How a Two-Helix Minibinder Meets the Acidic Face of Acyl Carrier Protein

The target is acyl carrier protein from bacteria, the small protein that carries growing fatty acid chains during their synthesis.

Target sequence: MVLEKIKKIVVEQLGVEEEEVSMESSFIDDLGADSLDIVELIMALEEEFDIEIPDDEAEKISTVNDVVEYVKNNS

The starting design is a 73-residue minibinder that lays two helices against the target.

Starting sequence: DSEDERERRRRALRRRLRSYIRSAIRFIRRVREELRDNGLDEEDIEAFDEAFMAAVRRLRRIVREALRARLAQ

A model of the two together, with the target as the first chain:
């Protein structure tokens, strides 16, 4: 499932526990990501789903749900 | 060459660029740690990060546009 793949990437990239990751989780505010972590996260998502996430779309992404919706609409 | 072949080349280049950017991020994190350890404050560190992030975003945008415009022709 898309959500499960996204959770695995978030866990791996941010070094958090799976239990900390929910749809409402903010990468920066809730999961401790810095700006460099966000770049790596975006690139990992592009690779996993074989998509492009342009800067203007990446700037709109703040929560796990934002990623889920983008992937569903662009893959 | 076919459209499928051109798309495969574009994907391969994107993967290589992402790999190089990951390596650059690891390097930049080491630099950031050294700057912090040597007494630069968080404002200076944030300015350093912002400069790097702006460069990464610009690079990704330039390459994406070039690949779309030139290799799709």
């Amino acid at each position: 499932m898309v959500l499960e793949k996204i959770k695995k990437i978030v866990v791996e990239q941010l070094g958090v526990e799976e239990e900390e990751v929910s749809m409402e989780s903010s990468f920066i505010d809730d999961l401790g990501a810095d700006s460099l972590d966000i770049v790596e996260l975006i690139m990992a998502l592009e690779e996993e789903f074989d998509i492009e996430i342009p800067d203007d779309e990446a700037e709109k992404i703040s929560t796990v749900n934002d990623v889920v919706e983008y992937v569903k609409n662009n893959s | 060459d076919s459209e499928d072949e051109r798309e495969r080349r574009r994907r391969a280049l994107r993967r290589r660029l992402r790999s190089y950017i990951r390596s650059a991020i690891r390097f930049i994190r080491r630099v950031r740690e050294e700057l912090r350890d040597n007494g630069l404050d968080e404002e200076d560190i944030e300015a350093f990060d912002e400069a790097f992030m702006a460069a990464v975003r610009r690079l990704r945008r330039i390459v994406r546009e070039a690949l779309r415009a030139r290799l799709a022709q």

Every structure and every binding outcome described here is computed; none has been measured.

The target's surface at this site is rich in Asp and Glu, with a few greasy side chains, Leu36, Val39 and Met43, set among them. The binder answers with arginines. On its first helix, Arg14 pairs with target Glu52, Arg18 with Glu46 and Glu47, Arg22 with Glu47, and Arg29 and Arg32 with Asp34, Arg29 also reaching Asp37. Ile21 sits on Met43, and Ile25 on Val39 and Glu40. On the second helix, Phe52 and Met53 cover Leu36, Arg60 pairs with Glu46, Arg61 pairs with Asp55, and Arg64 lies over Glu52 and Pro54.

The first step changes both helices. Arg16 has no steady contact with the target, while Arg57 rests against target Asp55. Does R16E/R57H compromise recognition of the target? No, recognition is predicted to improve, and both mutations are kept. His57 still rests on Asp55 and now hydrogen-bonds to it, while Glu16 touches nothing. Nearby, Arg60 gains a salt bridge with Asp55. A polar contact to an acid may help, though the two mutations are not separated.

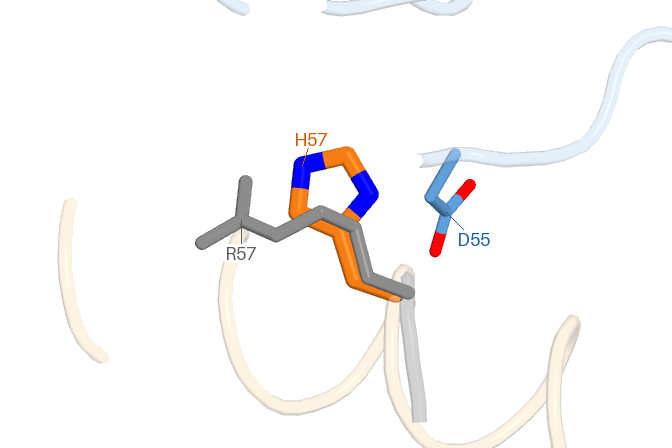
The R57H mutation beside target Asp55, with the old side chain in gray, the new one in orange and the target in blue. Dashes in these pictures mark polar contacts in a single prediction; the text counts only contacts that most of the models share.

Next, three contact residues change together. Arg18 pairs with target Glu46 and lies on Met43 and Glu47; Arg29 pairs with Asp34 and Asp37 over Leu36; Met53 covers Ser35 and Val39. Is the R18S/R29Y/M53S variant better, worse, or the same as the working design for binding the target? Much worse, by prediction, so the working design stands. Ser18 only grazes Met43, and Ser53 keeps only Ser35. Tyr29 stays on Leu36 and hydrogen-bonds to Asp37 and to the backbone of Leu36, but it has no charge to offer. Losing two positive charges beside so many acids is a likely cost.

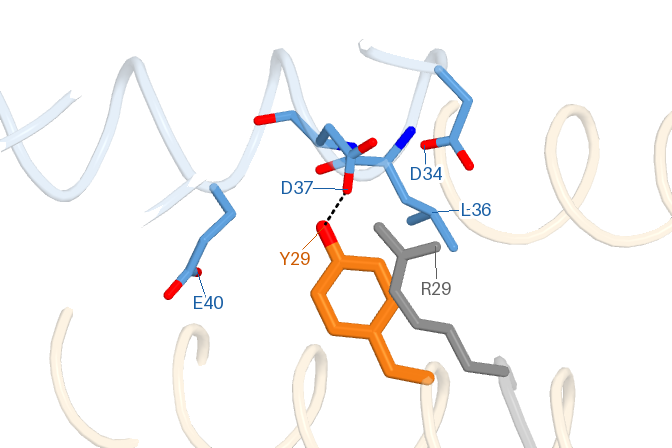
The R29Y mutation near target Asp34, Leu36, Asp37 and Glu40.

Ile21 sits on target Met43, Arg29 holds Asp34 and Asp37, and Phe52 covers Leu36. Does I21V/R29L/F52W hurt the binder's binding? Yes, the computed binding falls sharply, and none of the three is kept. The model no longer places the binder reliably, so there are no new contacts to read. Leu29 cannot pair with acids, which may contribute, but the trio cannot be untangled.

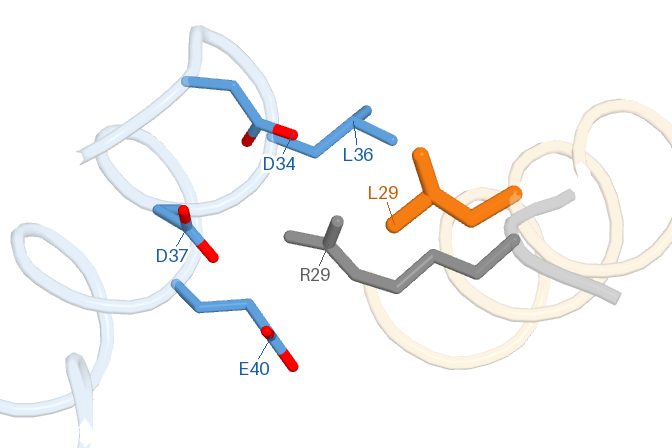
The R29L mutation, laid onto the earlier design's pose, near target Asp34, Leu36, Asp37 and Glu40.

A single mutation follows, at the second helix. Asp49 makes no steady contact with the target. Does D49M compromise recognition of the target? No, recognition is expected to improve, and Met49 joins the working design. It now covers target Leu36. The mutation stands alone, so the gain belongs to it: a greasy side chain plausibly suits Leu36 better than a charged one that touches nothing.

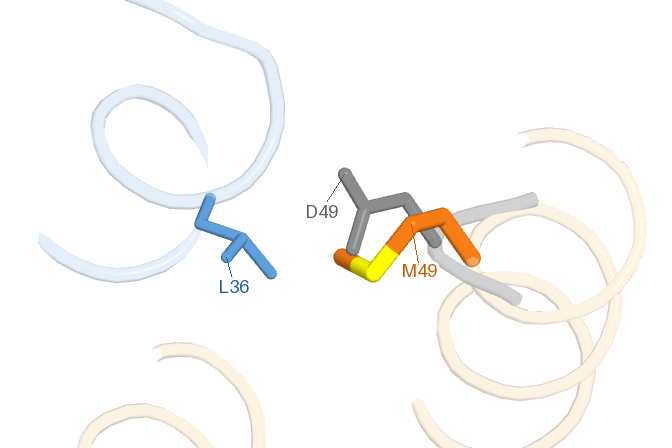
The D49M mutation near target Leu36.

Arg11 pairs with target Asp50, Arg18 pairs with Glu46 while lying on Met43 and Glu47, and Arg64 covers Glu52 and Pro54. Is R11K/R18K/R64S better, worse, or the same as the working design for binding the target? Worse, the prediction says, and the mutations are dropped. Lys18 keeps all of Arg18's contacts, but Lys11 only brushes Asp50 and Ser64 reaches nothing. Serine is probably too short to replace arginine here, though the separate shares are unknown.

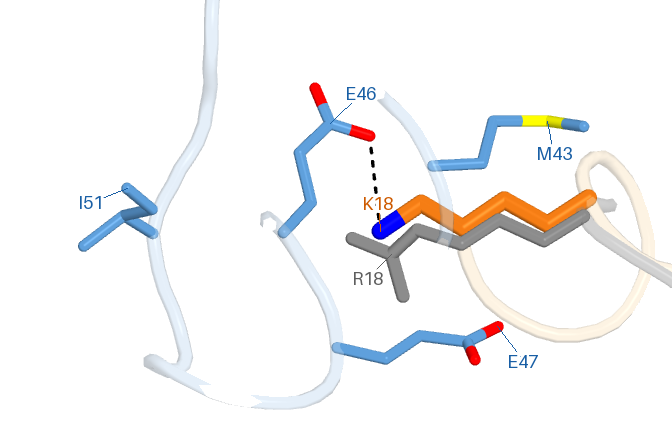
The R18K mutation near target Met43, Glu46, Glu47 and Ile51.

Glu7, near the start of the first helix, has no steady contact with the target. Does E7R hurt the binder's binding? Yes, it is predicted to weaken binding, and Glu7 stays. Arg7 makes only marginal contact with target Asp50. Meanwhile Arg14 exchanges its salt bridge with Glu52 for one with Asp50, and Arg18 loses its pairing with Glu46. A new charge that gains little while an established pair is lost could explain the drop.

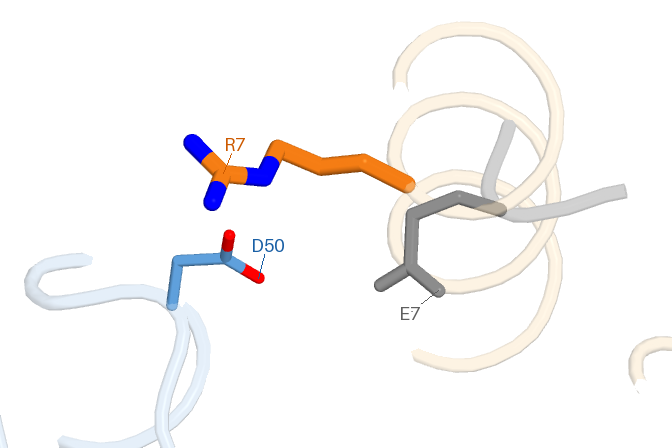
The E7R mutation near target Asp50.

Four arginines change in the next step. Arg18 and Arg29 have the contacts already described, Arg64 lies on target Glu52 and Pro54, and Arg68 pairs with Glu52. Does R18V/R29H/R64Y/R68Y compromise recognition of the target? Yes, recognition is predicted to be badly compromised, and the working design is unchanged. No dependable placement of the binder emerges. Removing so much positive charge from an acidic site is the likeliest trouble, without saying which position matters most.

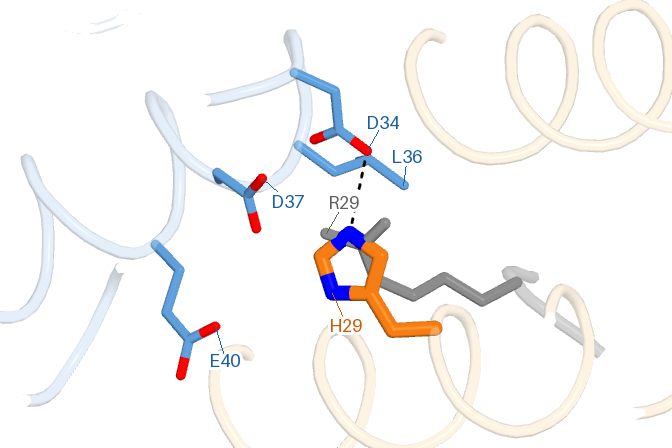
The R29H mutation near target Asp34, Leu36, Asp37 and Glu40.

Ile25 lies on target Leu36, Val39 and Glu40. Arg29 and Arg32 pair with Asp34, Arg29 also with Asp37, and Arg60 pairs with Glu46 and hydrogen-bonds to the backbone of Ile53. Is I25K/R29F/R32F/R60T better, worse, or the same as the working design for binding the target? Far worse in the prediction, and all four are discarded. The modelled pose cannot be trusted, so contacts give no account. One plausible reason is that charge and grease have traded places along the first helix.

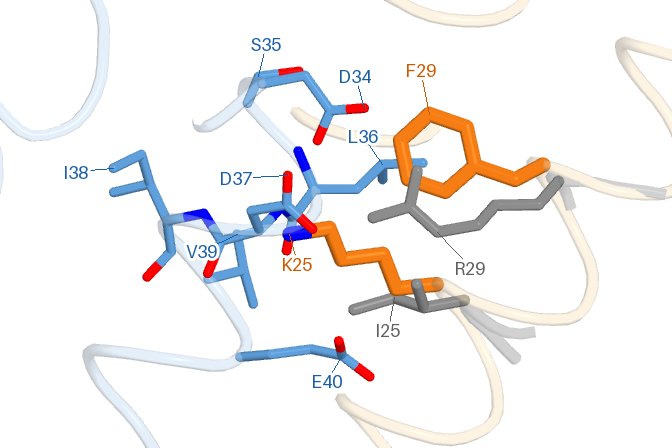
The I25K and R29F mutations, laid onto the earlier design's pose, near target Asp34 to Glu40.

Now E7R returns in company. Glu7 touches nothing steadily, Arg18 pairs with target Glu46 and lies on Met43 and Glu47, Ile21 sits on Met43, and Arg60 holds Glu46 and the backbone of Ile53. Does E7R/R18Y/I21V/R60L hurt the binder's binding? No, it is predicted to help, and all four mutations are kept. Arg7 now pairs with Asp50. Tyr18 keeps the old packing and hydrogen-bonds to Glu46, Val21 stays on Met43, and Leu60 joins it there. More nonpolar cover over Met43 may be the benefit, but the credit is shared.

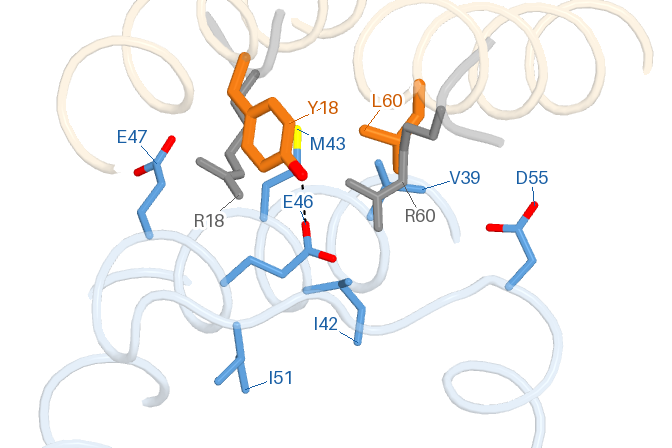
The R18Y and R60L mutations near target Val39, Met43, Glu46, Glu47 and Asp55.

Val21 rests on target Met43. Does V21K compromise recognition of the target? Yes, severely, according to the prediction, and Val21 stays. The binder loses its reliable placement. As this is a single mutation, the loss is its own: a charged lysine is probably a poor partner for Met43, even with acids nearby.

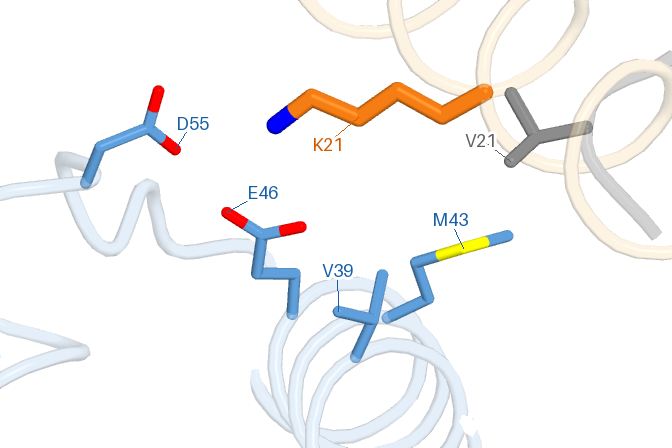
The V21K mutation near target Val39, Met43, Glu46 and Asp55.

In the working design, Arg64 now pairs with target Glu46 and Asp55 and hydrogen-bonds to the backbone of Ile53. Is R64H better, worse, or the same as the working design for binding the target? Much worse, as modelled, and Arg64 remains. Again there is no pose to rely on. Histidine is shorter and less reliably charged, so it likely cannot replace arginine's several contacts.

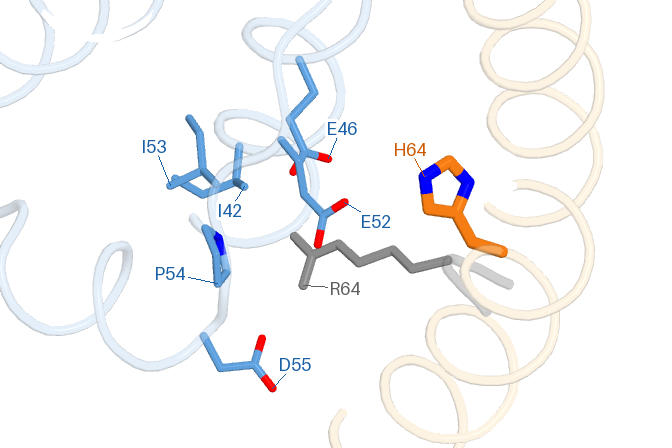
The R64H mutation, laid onto the earlier design's pose, near target Glu46, Glu52, Ile53 and Asp55.

Arg11 hydrogen-bonds to the backbone of target Glu47 and Glu48, Ile25 covers Leu36, Val39 and Glu40, and His57 only skims Val39. Does R11Y/I25R/H57W hurt the binder's binding? Yes, a large loss is predicted, and the trio is rejected. The model finds no convincing placement. Putting a charge where Ile25 meets Leu36 and Val39 is a plausible fault, but not an isolated one.

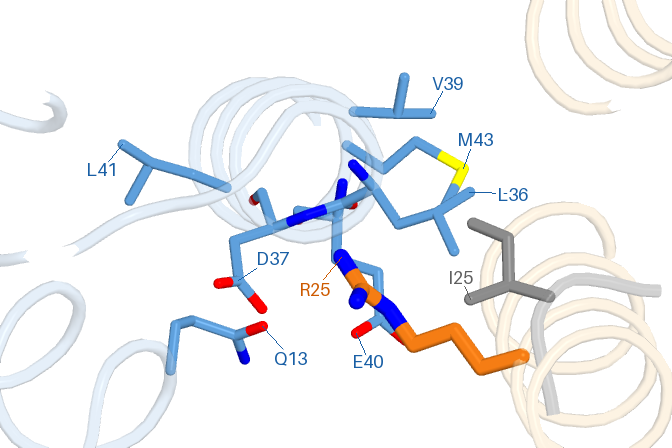
The I25R mutation, laid onto the earlier design's pose, near target Leu36, Val39, Glu40 and Met43.

Arg15 just grazes target Glu47, Arg29 pairs with Asp34, Asp37 and Glu40, Met53 covers Ser35 and Leu36, and Arg61 pairs with Asp55. Does R15K/R29K/M53Q/R61K compromise recognition of the target? Yes, recognition is predicted to be poorer, and the mutations are not kept. Lys29 keeps Leu36, Asp37 and Glu40 but loses Asp34, and Lys61 loses Asp55. Lys15 and Gln53 touch what their predecessors did. Equal charge does not guarantee equal contacts, and the lost pairs may account for the decline.

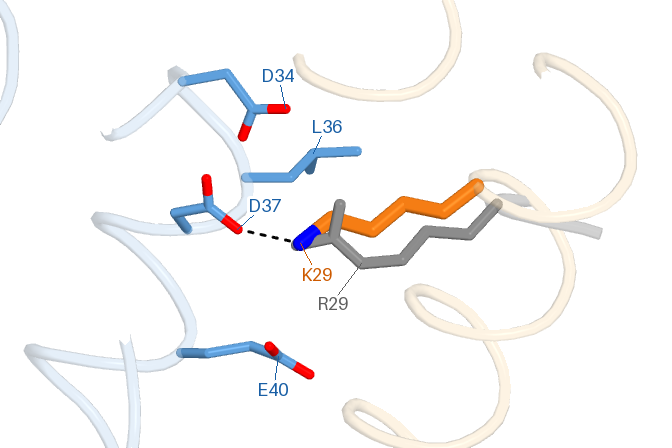
The R29K mutation near target Asp34, Leu36, Asp37 and Glu40.

Arg7 pairs with target Asp50. Arg14 pairs with it too, lies on Glu46 and Glu47, and hydrogen-bonds to the backbone of Ile51. Arg29 holds its three acids, and Val56 sits on Val39. Is R7K/R14Q/R29M/V56L better, worse, or the same as the working design for binding the target? Far worse, by prediction, and nothing carries forward. The pose is not dependable. Neutral Gln14 and Met29 forfeit salt bridges, a likely but unseparated cost.

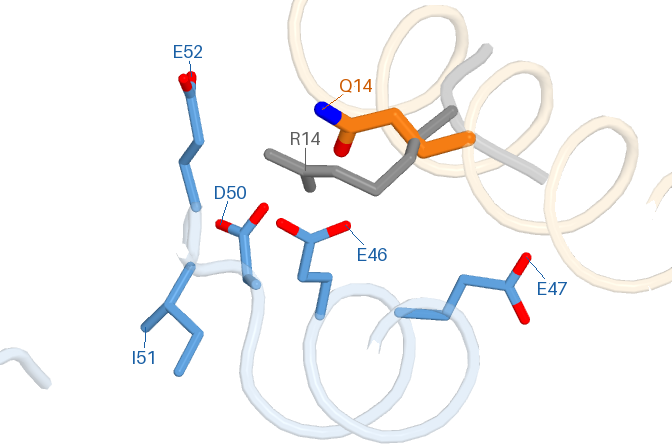
The R14Q mutation, laid onto the earlier design's pose, near target Glu46, Glu47, Asp50 and Ile51.

Asp1 and Ala12 have no steady target contact, while Arg64 holds target Glu46, Asp55 and the backbone of Ile53. Does D1S/A12R/R64F hurt the binder's binding? Yes, the predicted harm is large, and Arg64 survives again. Phe64 only skims Glu52, and Ser1 and Arg12 touch nothing. Arg7 and Arg10 also lose their pairings with Asp50, while Arg11 gains one. An uncharged ring cannot replace Arg64's salt bridges, which probably matters.

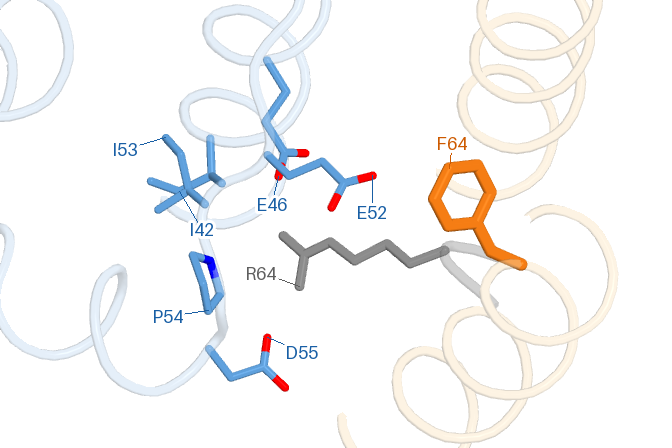
The R64F mutation near target Glu46, Glu52, Ile53 and Asp55.

Arg7 pairs with target Asp50, Arg11 hydrogen-bonds to the backbone of Glu47 and Glu48, and Arg68 pairs with Glu52. Does R7K/R11E/R68M compromise recognition of the target? Yes, the computed recognition is worse, and the three are dropped. Lys7 barely meets Asp50, Met68 barely meets Glu52, and Glu11 brings a negative charge close to Asp50. Repulsion between like charges is a reasonable suspect.

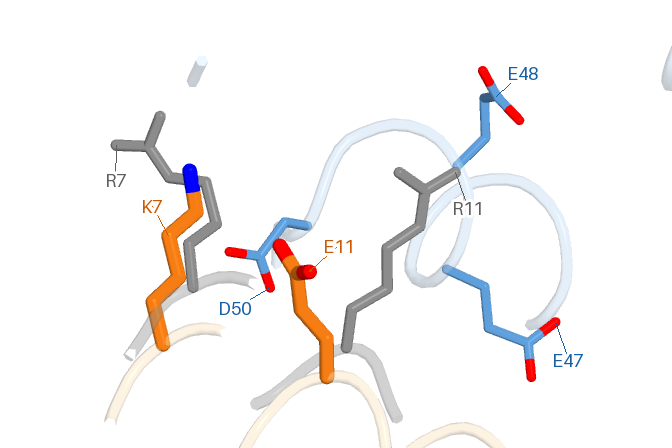
The R11E and R7K mutations near target Glu47, Glu48 and Asp50.

Three mutations next add bulk. Ala24 and Val63 have no steady target contact, while Val56 sits on target Val39. Is A24F/V56I/V63I better, worse, or the same as the working design for binding the target? Better, the prediction says, and all three are kept. Yet Phe24 and Ile63 still touch nothing, and Ile56 only brushes Leu36 and Val39. Arg22 gains Met43 and His57 regains Asp55, while Ile25 loses Val39. These mixed contacts do not clearly explain the gain.

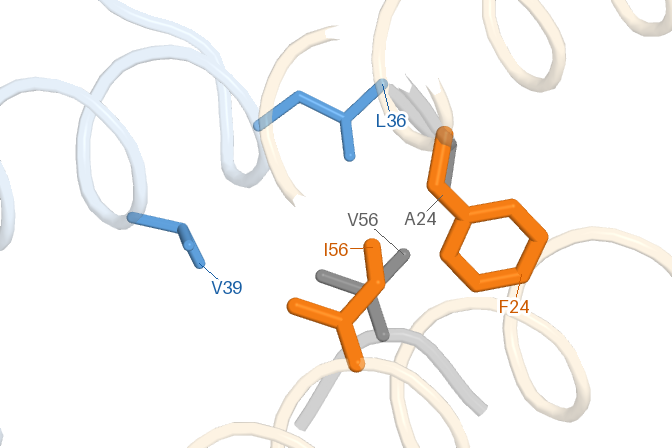
The V56I and A24F mutations near target Leu36 and Val39.

Arg9 makes no steady contact, and Ile28 only grazes target Leu36. Does R9E/I28V hurt the binder's binding? No, binding is predicted to be essentially unchanged, and the working design stays as it is. Glu9 is still free of the target and Val28 still grazes Leu36, which fits a neutral result.

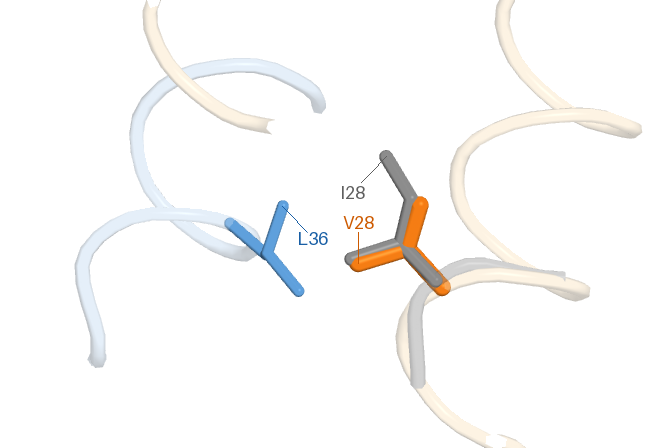
The I28V mutation near target Leu36.

Glu50 has no steady target contact. Does E50A compromise recognition of the target? No, recognition is predicted to be about the same, and Glu50 is retained. Ala50 touches nothing either, so little was at stake in the contacts.

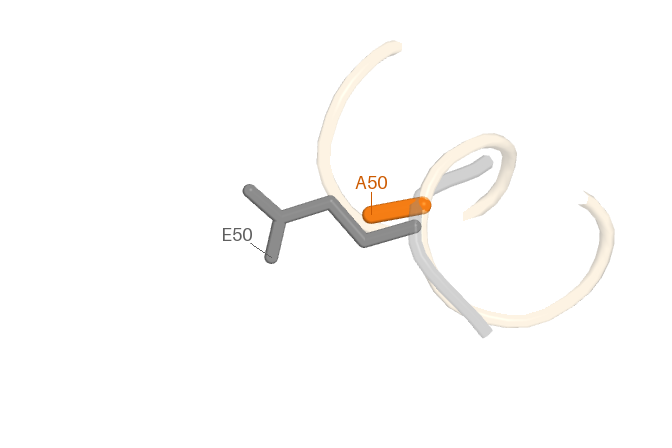
The E50A mutation, with no target residue close enough to be drawn.

The best design overall is therefore the one that took in A24F/V56I/V63I. It carries E7R, R16E, R18Y, I21V, A24F, D49M, V56I, R57H, R60L and V63I, and is predicted to bind far better than the start.

Final sequence: DSEDERRRRRRALRRELYSYVRSFIRFIRRVREELRDNGLDEEDIEAFMEAFMAAIHRLLRIIREALRARLAQ

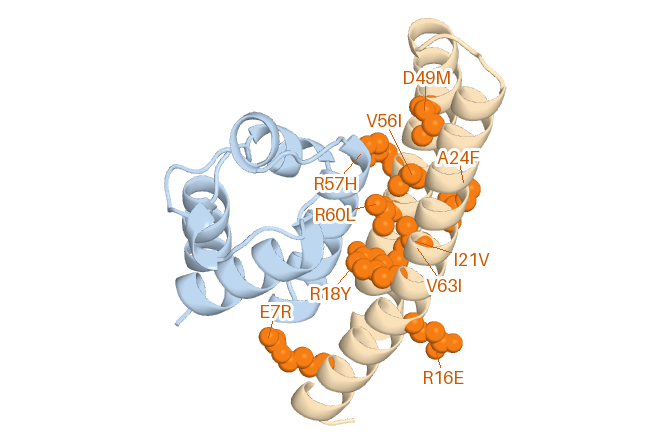
The whole final complex, with the target in pale blue, the binder in pale orange and the side chains that differ from the start as orange spheres.

What does this target want from a binder? The predictions favor arginines facing its acids, with nonpolar side chains between them. Arg64 has the firmest case: histidine alone is predicted to be very harmful, and serine, tyrosine and phenylalanine all sit in losing groups. Arg29 spans Asp34, Asp37 and Glu40 over Leu36, and every group that replaces it, even with lysine, loses. Arg11, Arg14, Arg61 and Arg68 look worth keeping too, on grouped evidence only.

Around Met43, the predictions favor a small nonpolar residue at position 21, where lysine alone does great damage. Tyr18 and Leu60 belong to a winning group, so their own shares are unknown. Near Leu36, Met49 earns its place alone, and Ile25 is best left greasy, since both groups that charge it fail badly. Position 7 depends on its surroundings: arginine loses by itself but wins alongside R18Y/I21V/R60L. The things to avoid are charge pressed onto the greasy patches, negative charge near Asp50, and neutral side chains where an arginine already holds an acid, unless, as with Tyr18 and Leu60, the replacement finds good contacts of its own.